# A nanobody against a bacterial ABM domain-containing protein

The surface this nanobody covers on its target, a bacterial ABM domain-containing protein, is made of strands, helices and loops. All structures and binding outcomes here come from computation, not measurement.

Target sequence: MEKVIVRYKLKPGKAAENEQLIKAVYQQLHREGMEGLSYATYKLDDGLTFMHIANYSGEGKAPLPDIEAFKAFQAGMQDRCDELPVVYHVTEIGSYNLRYDYSGSSVESDNN

Starting nanobody: EVQLVESGGGLVQAGGSLRLSCVASGIISPFSQMAWYRQPPGNERDWVATINFAGTYYADSVKGRFTVSRDNAKNTLYLQMNSLEPEDTATYYCWDQRNKIWGQGTLVTVSS

Residues are numbered sequentially along each chain, not by an antibody scheme. Every mutation is in the binder, and each step is compared with the parent sequence, the best design so far.

1. If the F31W/A54H variant were made, would it lose grip on the target? Yes, its predicted grip loosens. Both side chains grow, one in CDR1 and one in CDR2, but neither this variant nor the starting design docks reliably, so no contacts explain the loss.

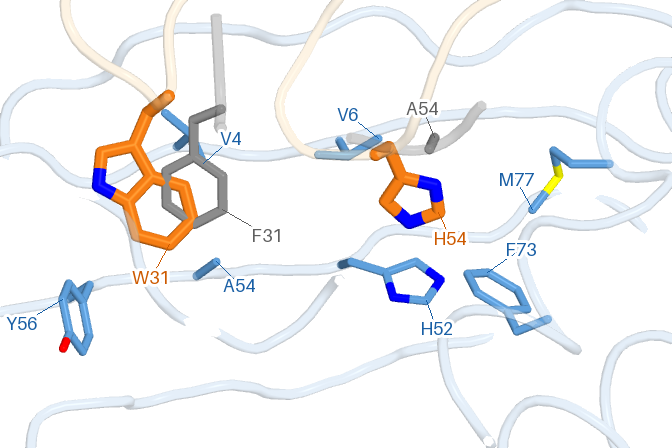
F31W/A54H with target V4, V6, H52 and F73; old side chains are gray, new ones orange and target residues blue. These views use one predicted model apiece and draw its polar contacts as dashes; some don't hold up in repeat predictions, and the text doesn't count them.

2. Does the F53T/T56P variant bind less or more avidly than the parent sequence? Less avidly, the prediction says. CDR2 gives up an aromatic ring and takes on a rigid proline. Either could matter, but the placement remains uncertain.

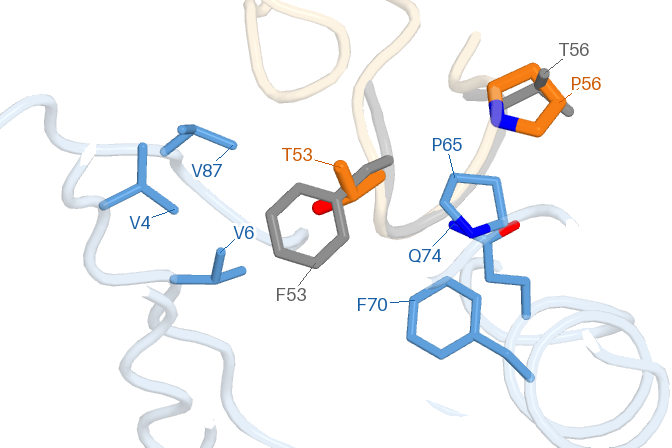
F53T/T56P, shown with target V4, V6, P65 and F70.

3. In which direction does F53Y/Y57D push predicted binding? Downward. One CDR2 ring gains a hydroxyl and another gives way to a negative charge. There is no dependable structure to show which is responsible.

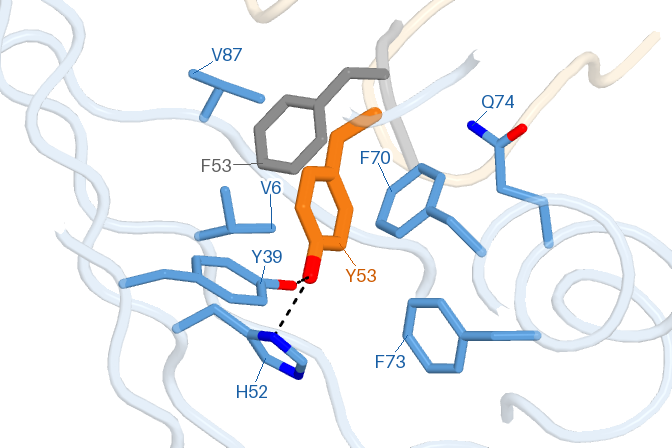
F53Y, shown with target V6, Y39, H52 and F70.

4. Would P30S/F53Y tighten or loosen the modelled grip? Neither, likely. Serine should make CDR1 more flexible than proline does, while CDR2 gains a hydroxyl. Docking stays unresolved, and the parent sequence is kept.

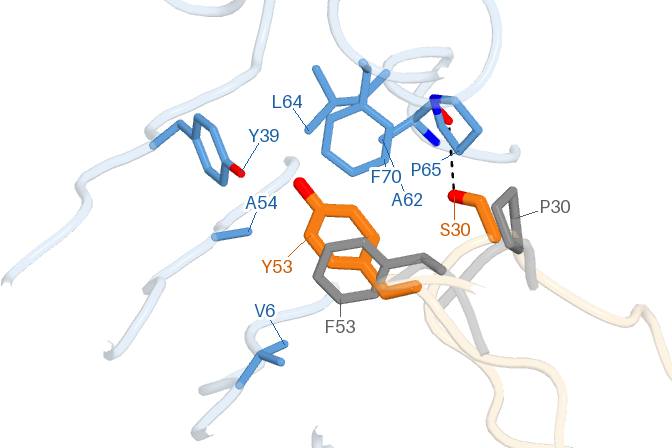
P30S/F53Y, shown with target V6, Y39, L64 and F70.

5. True or false: with F31G, the binder no longer binds as well as the parent sequence. True, it is predicted to bind less well. Removing the side chain may cost useful hydrophobic surface in CDR1, though no trustworthy contacts confirm this.

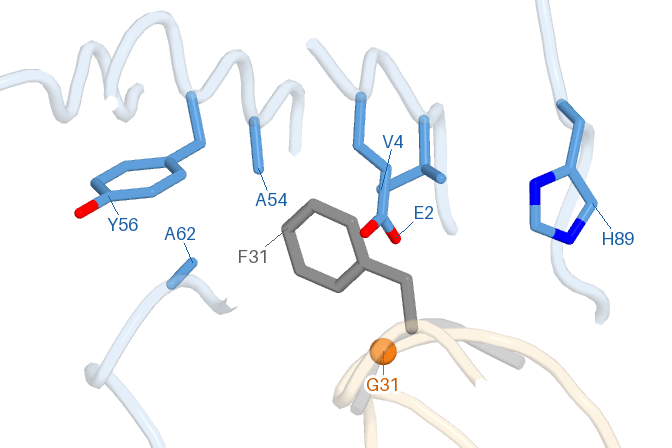
F31G, shown with target E2, V4 and Y56.

6. Does F31R/R98K render the binder less effective at binding? Yes, less effective in the model. A flexible, charged side chain replaces the CDR1 ring, and CDR3 trades one positive residue for another. The uncertain docking leaves the cause open.

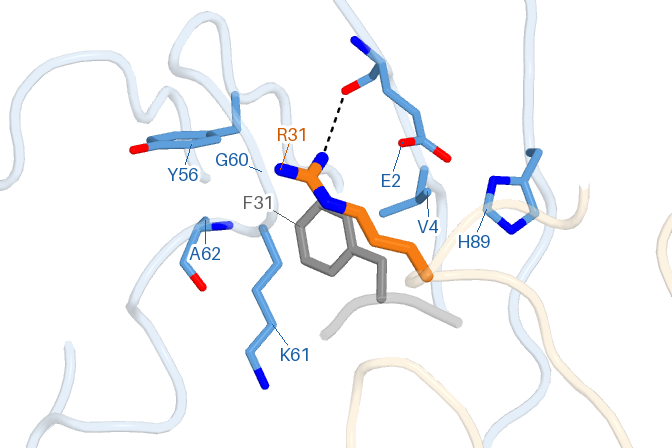
F31R, shown with target E2, V4, Y56 and K61.

7. If the F53P/G55Y variant were made, would it lose grip? Yes, its grip is expected to loosen. Adding proline and removing glycine both restrict the CDR2 backbone, which may distort the loop, but again the binder cannot be placed reliably.

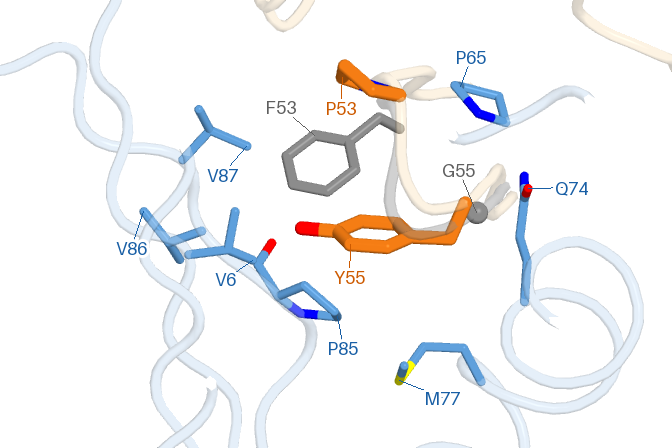
F53P/G55Y, shown with target V6, Q74, M77 and P85.

8. Does the F53Y variant bind less or more avidly than the parent sequence? Less avidly, by computation. No dependable contacts are available, but this mutation isolates the hydroxyl as unfavorable. It also hints that P30S offset the penalty in step 4.

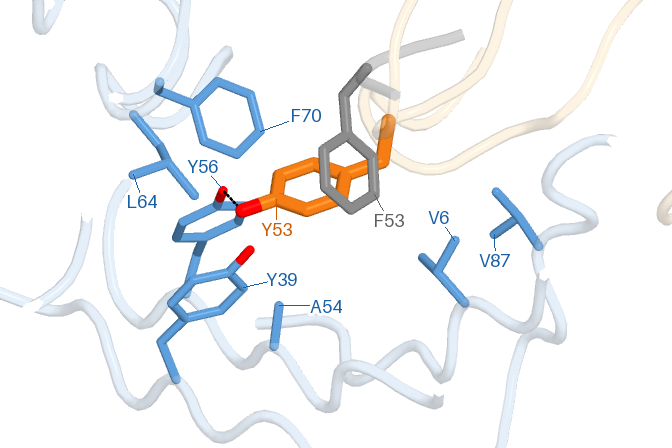
F53Y, shown with target V6, Y39, L64 and F70.

9. In which direction does F31Y/S32G push predicted binding? Upward, and the binder now settles into a credible position. In CDR1, Y31 lies against target V4, Y56, L64 and P65 and hydrogen-bonds to the L64 backbone, while G32 only grazes target H89. Tyrosine may supply an anchor and glycine room or flexibility, but their shares cannot be separated. This becomes the parent sequence.

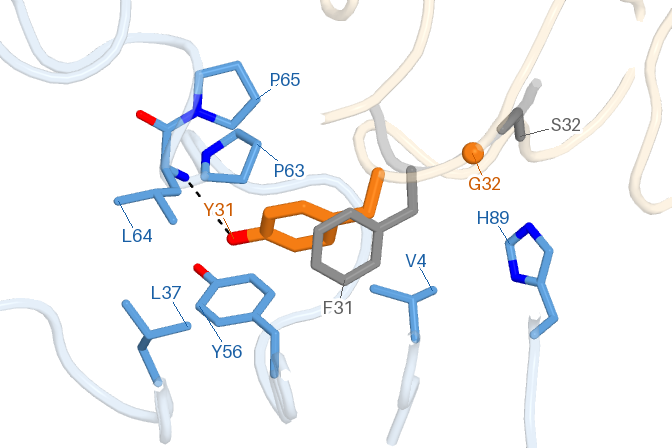
F31Y/S32G, shown with target V4, Y56, L64, P65 and H89.

10. Would N52T/R98E tighten or loosen the modelled grip? Neither, likely. In CDR2, T52 keeps the contact with target V87 but loses the asparagine's hydrogen bond to the P85 backbone. In CDR3, E98 trades the salt bridge with target E2 for a hydrogen bond to H89. The binder shifts, gaining backbone hydrogen bonds to target A62 and V87 while its Y31 and F53 lose some packing. Gains and losses may cancel, and the parent sequence stays.

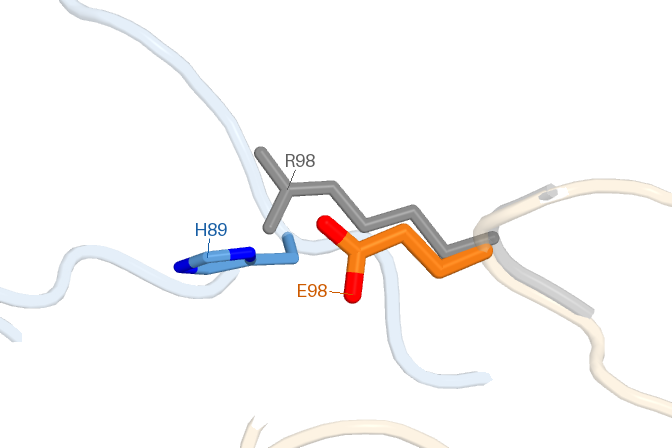
R98E with target H89, the old binder overlaid on the new pose.

11. True or false: with G32I, the binder no longer binds as well as the parent sequence. True, predicted binding falls sharply. Glycine only brushed target H89, and with isoleucine the docking becomes unreliable again. A branched side chain probably lacks room here or prevents a backbone shape that glycine allows.

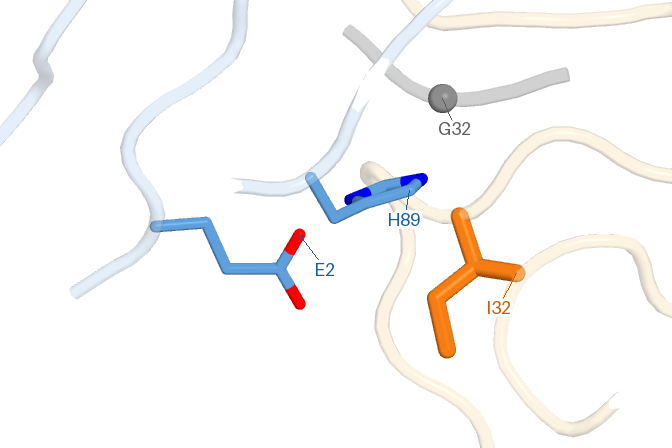
G32I, shown with target E2 and H89.

12. Does A54F render the binder less effective at binding? No, it is predicted to be far more effective. Alanine at this CDR2 position reached only target P85, whereas phenylalanine also meets V6, Y8, H52, F70 and F73. The ring appears to fill a largely aromatic pocket between the strands and a helix. Its neighbor in the binder, F53, trades target Y39 and A54 for V4. A54F joins the parent sequence.

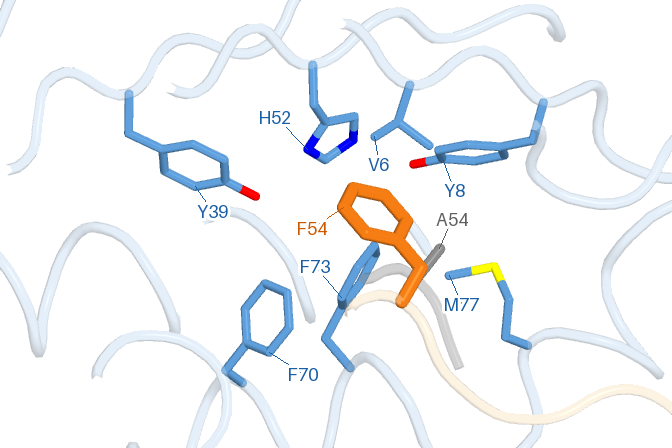
A54F, shown with target V6, Y8, H52, F70 and F73.

13. If the R98K variant were made, would it lose grip? No, its predicted grip stays about the same. Lysine still rests against target H89 but loses the salt bridge to E2. That bridge seems to be worth little, consistent with step 10. The parent sequence is unchanged.

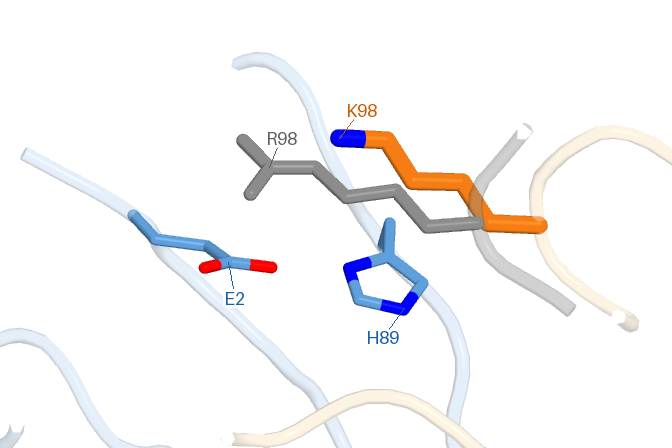
R98K, shown with target E2 and H89.

14. Does the Y31N/G32Y variant bind less or more avidly than the parent sequence? Far less avidly, in the model. In the current parent, Y31 lies against target E2, V4, Y56 and A62, while N31 merely skims G60, A62 and H89. Y32 contacts target E2 and H89 and hydrogen-bonds to E2, but binder F53 loses its backbone bond to target Q74. Moving the ring along by one residue apparently cannot replace the original packing, though either mutation could contribute.

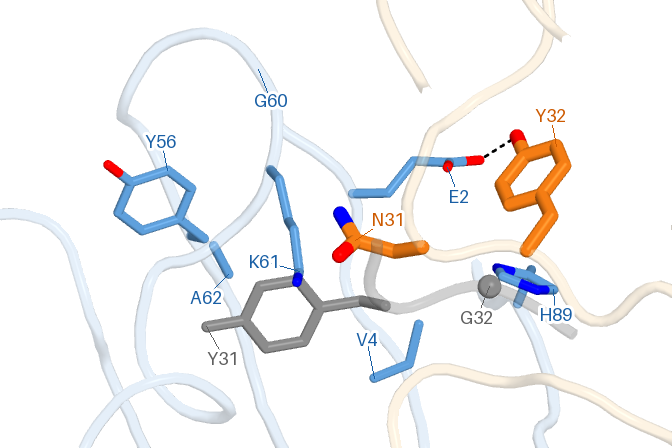
Y31N/G32Y, shown with target E2, V4, Y56, A62 and H89.

15. In which direction does Y57L/R98K push predicted binding? Steeply downward. Y57 in CDR2 covers target M77, Q78, L84 and P85, and leucine no longer reaches M77. Binder N52 loses its bond to the target P85 backbone, although binder Q97 gains one to the V87 backbone. Since R98K alone changed little, the likely cause is losing the broad ring at 57.

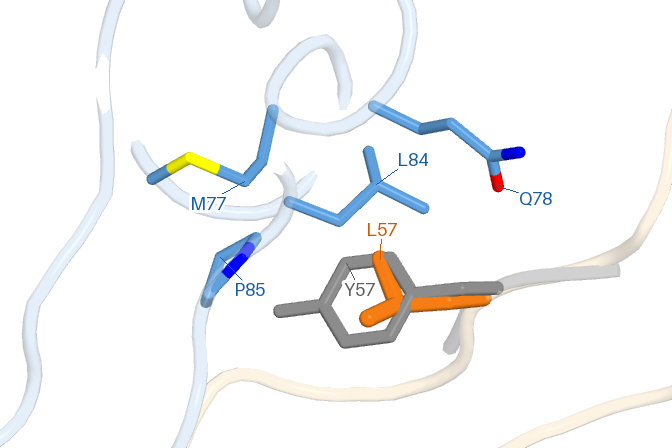
Y57L, shown with target M77, Q78, L84 and P85.

16. Would Y31N/F53Y tighten or loosen the modelled grip? Loosen it greatly. N31 again gives up the tyrosine's packing. F53 sat among target V4, V6, F70 and V87, but Y53 leans on L64 instead, keeping the backbone bond to Q74. That hydrophobic patch may reject a hydroxyl, which would fit step 8, but the two mutations' effects are not separated here.

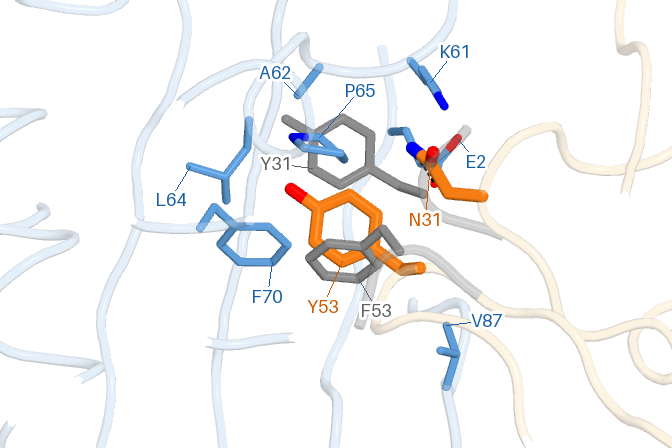
Y31N/F53Y, shown with target A62, L64, F70 and V87.

17. True or false: with Y31L/Q97L, the binder no longer binds as well as the parent sequence. True, it is expected to bind less well. L31 keeps target E2, V4 and Y56 and exchanges A62 for A54. In CDR3, L97 presses against target V87 and H89, where glutamine only brushed V87. Binder N52 loses its bond to the target P85 backbone, but otherwise the contacts do little to explain the decline.

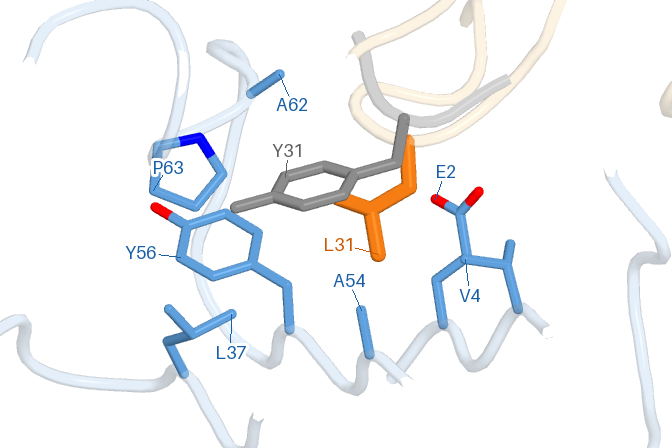
Y31L, shown with target E2, V4, A54, Y56 and A62.

18. Does Y57F/R98K render the binder less effective at binding? No, it is predicted to be more effective. F57 keeps target M77, Q78, L84 and P85, while K98 keeps H89 and drops the E2 salt bridge. Binder Q97 gains a bond to the target V87 backbone, but it did so in step 15 too. With R98K about neutral alone, the gain probably comes from Y57F, whose ring may suit this mostly nonpolar patch better without the hydroxyl. Both mutations are kept.

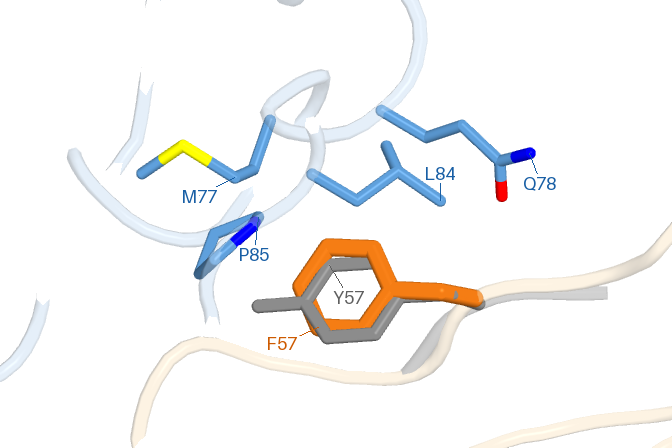
Y57F, shown with target M77, Q78, L84 and P85.

The best design carries F31Y/S32G/A54F/Y57F/R98K. Its predicted binding is far better than that of the starting nanobody, and its modelled interface is moderately confident.

Final sequence: EVQLVESGGGLVQAGGSLRLSCVASGIISPYGQMAWYRQPPGNERDWVATINFFGTFYADSVKGRFTVSRDNAKNTLYLQMNSLEPEDTATYYCWDQKNKIWGQGTLVTVSS

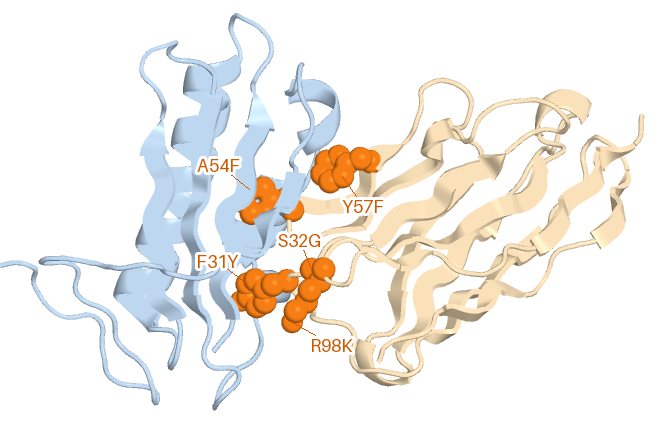
The final complex, with the target pale blue, the binder pale orange and side chains that differ from the start as orange spheres.

For this target, the predictions favor aromatic packing at four binder positions. Three are phenylalanines in CDR2: F54 in the pocket lined by target V6, Y8, H52, F70 and F73; F53 against V4, V6, P65, F70 and V87; and F57 over M77, Q78, L84 and P85. The fourth is Y31 in CDR1, which packs beside target V4 and Y56 and hydrogen-bonds to the L64 backbone, with glycine favored next to it at 32.

Around these rings, binder N52 hydrogen-bonds to the backbone of target P85, and binder Q33 and Q97 to that of V87. Binder position 98 tolerates arginine or lysine, and its salt bridge appears dispensable. The predictions argue against bulk at 32, a hydroxyl at 53 or 57, and smaller side chains in place of the rings at 31, 54 or 57.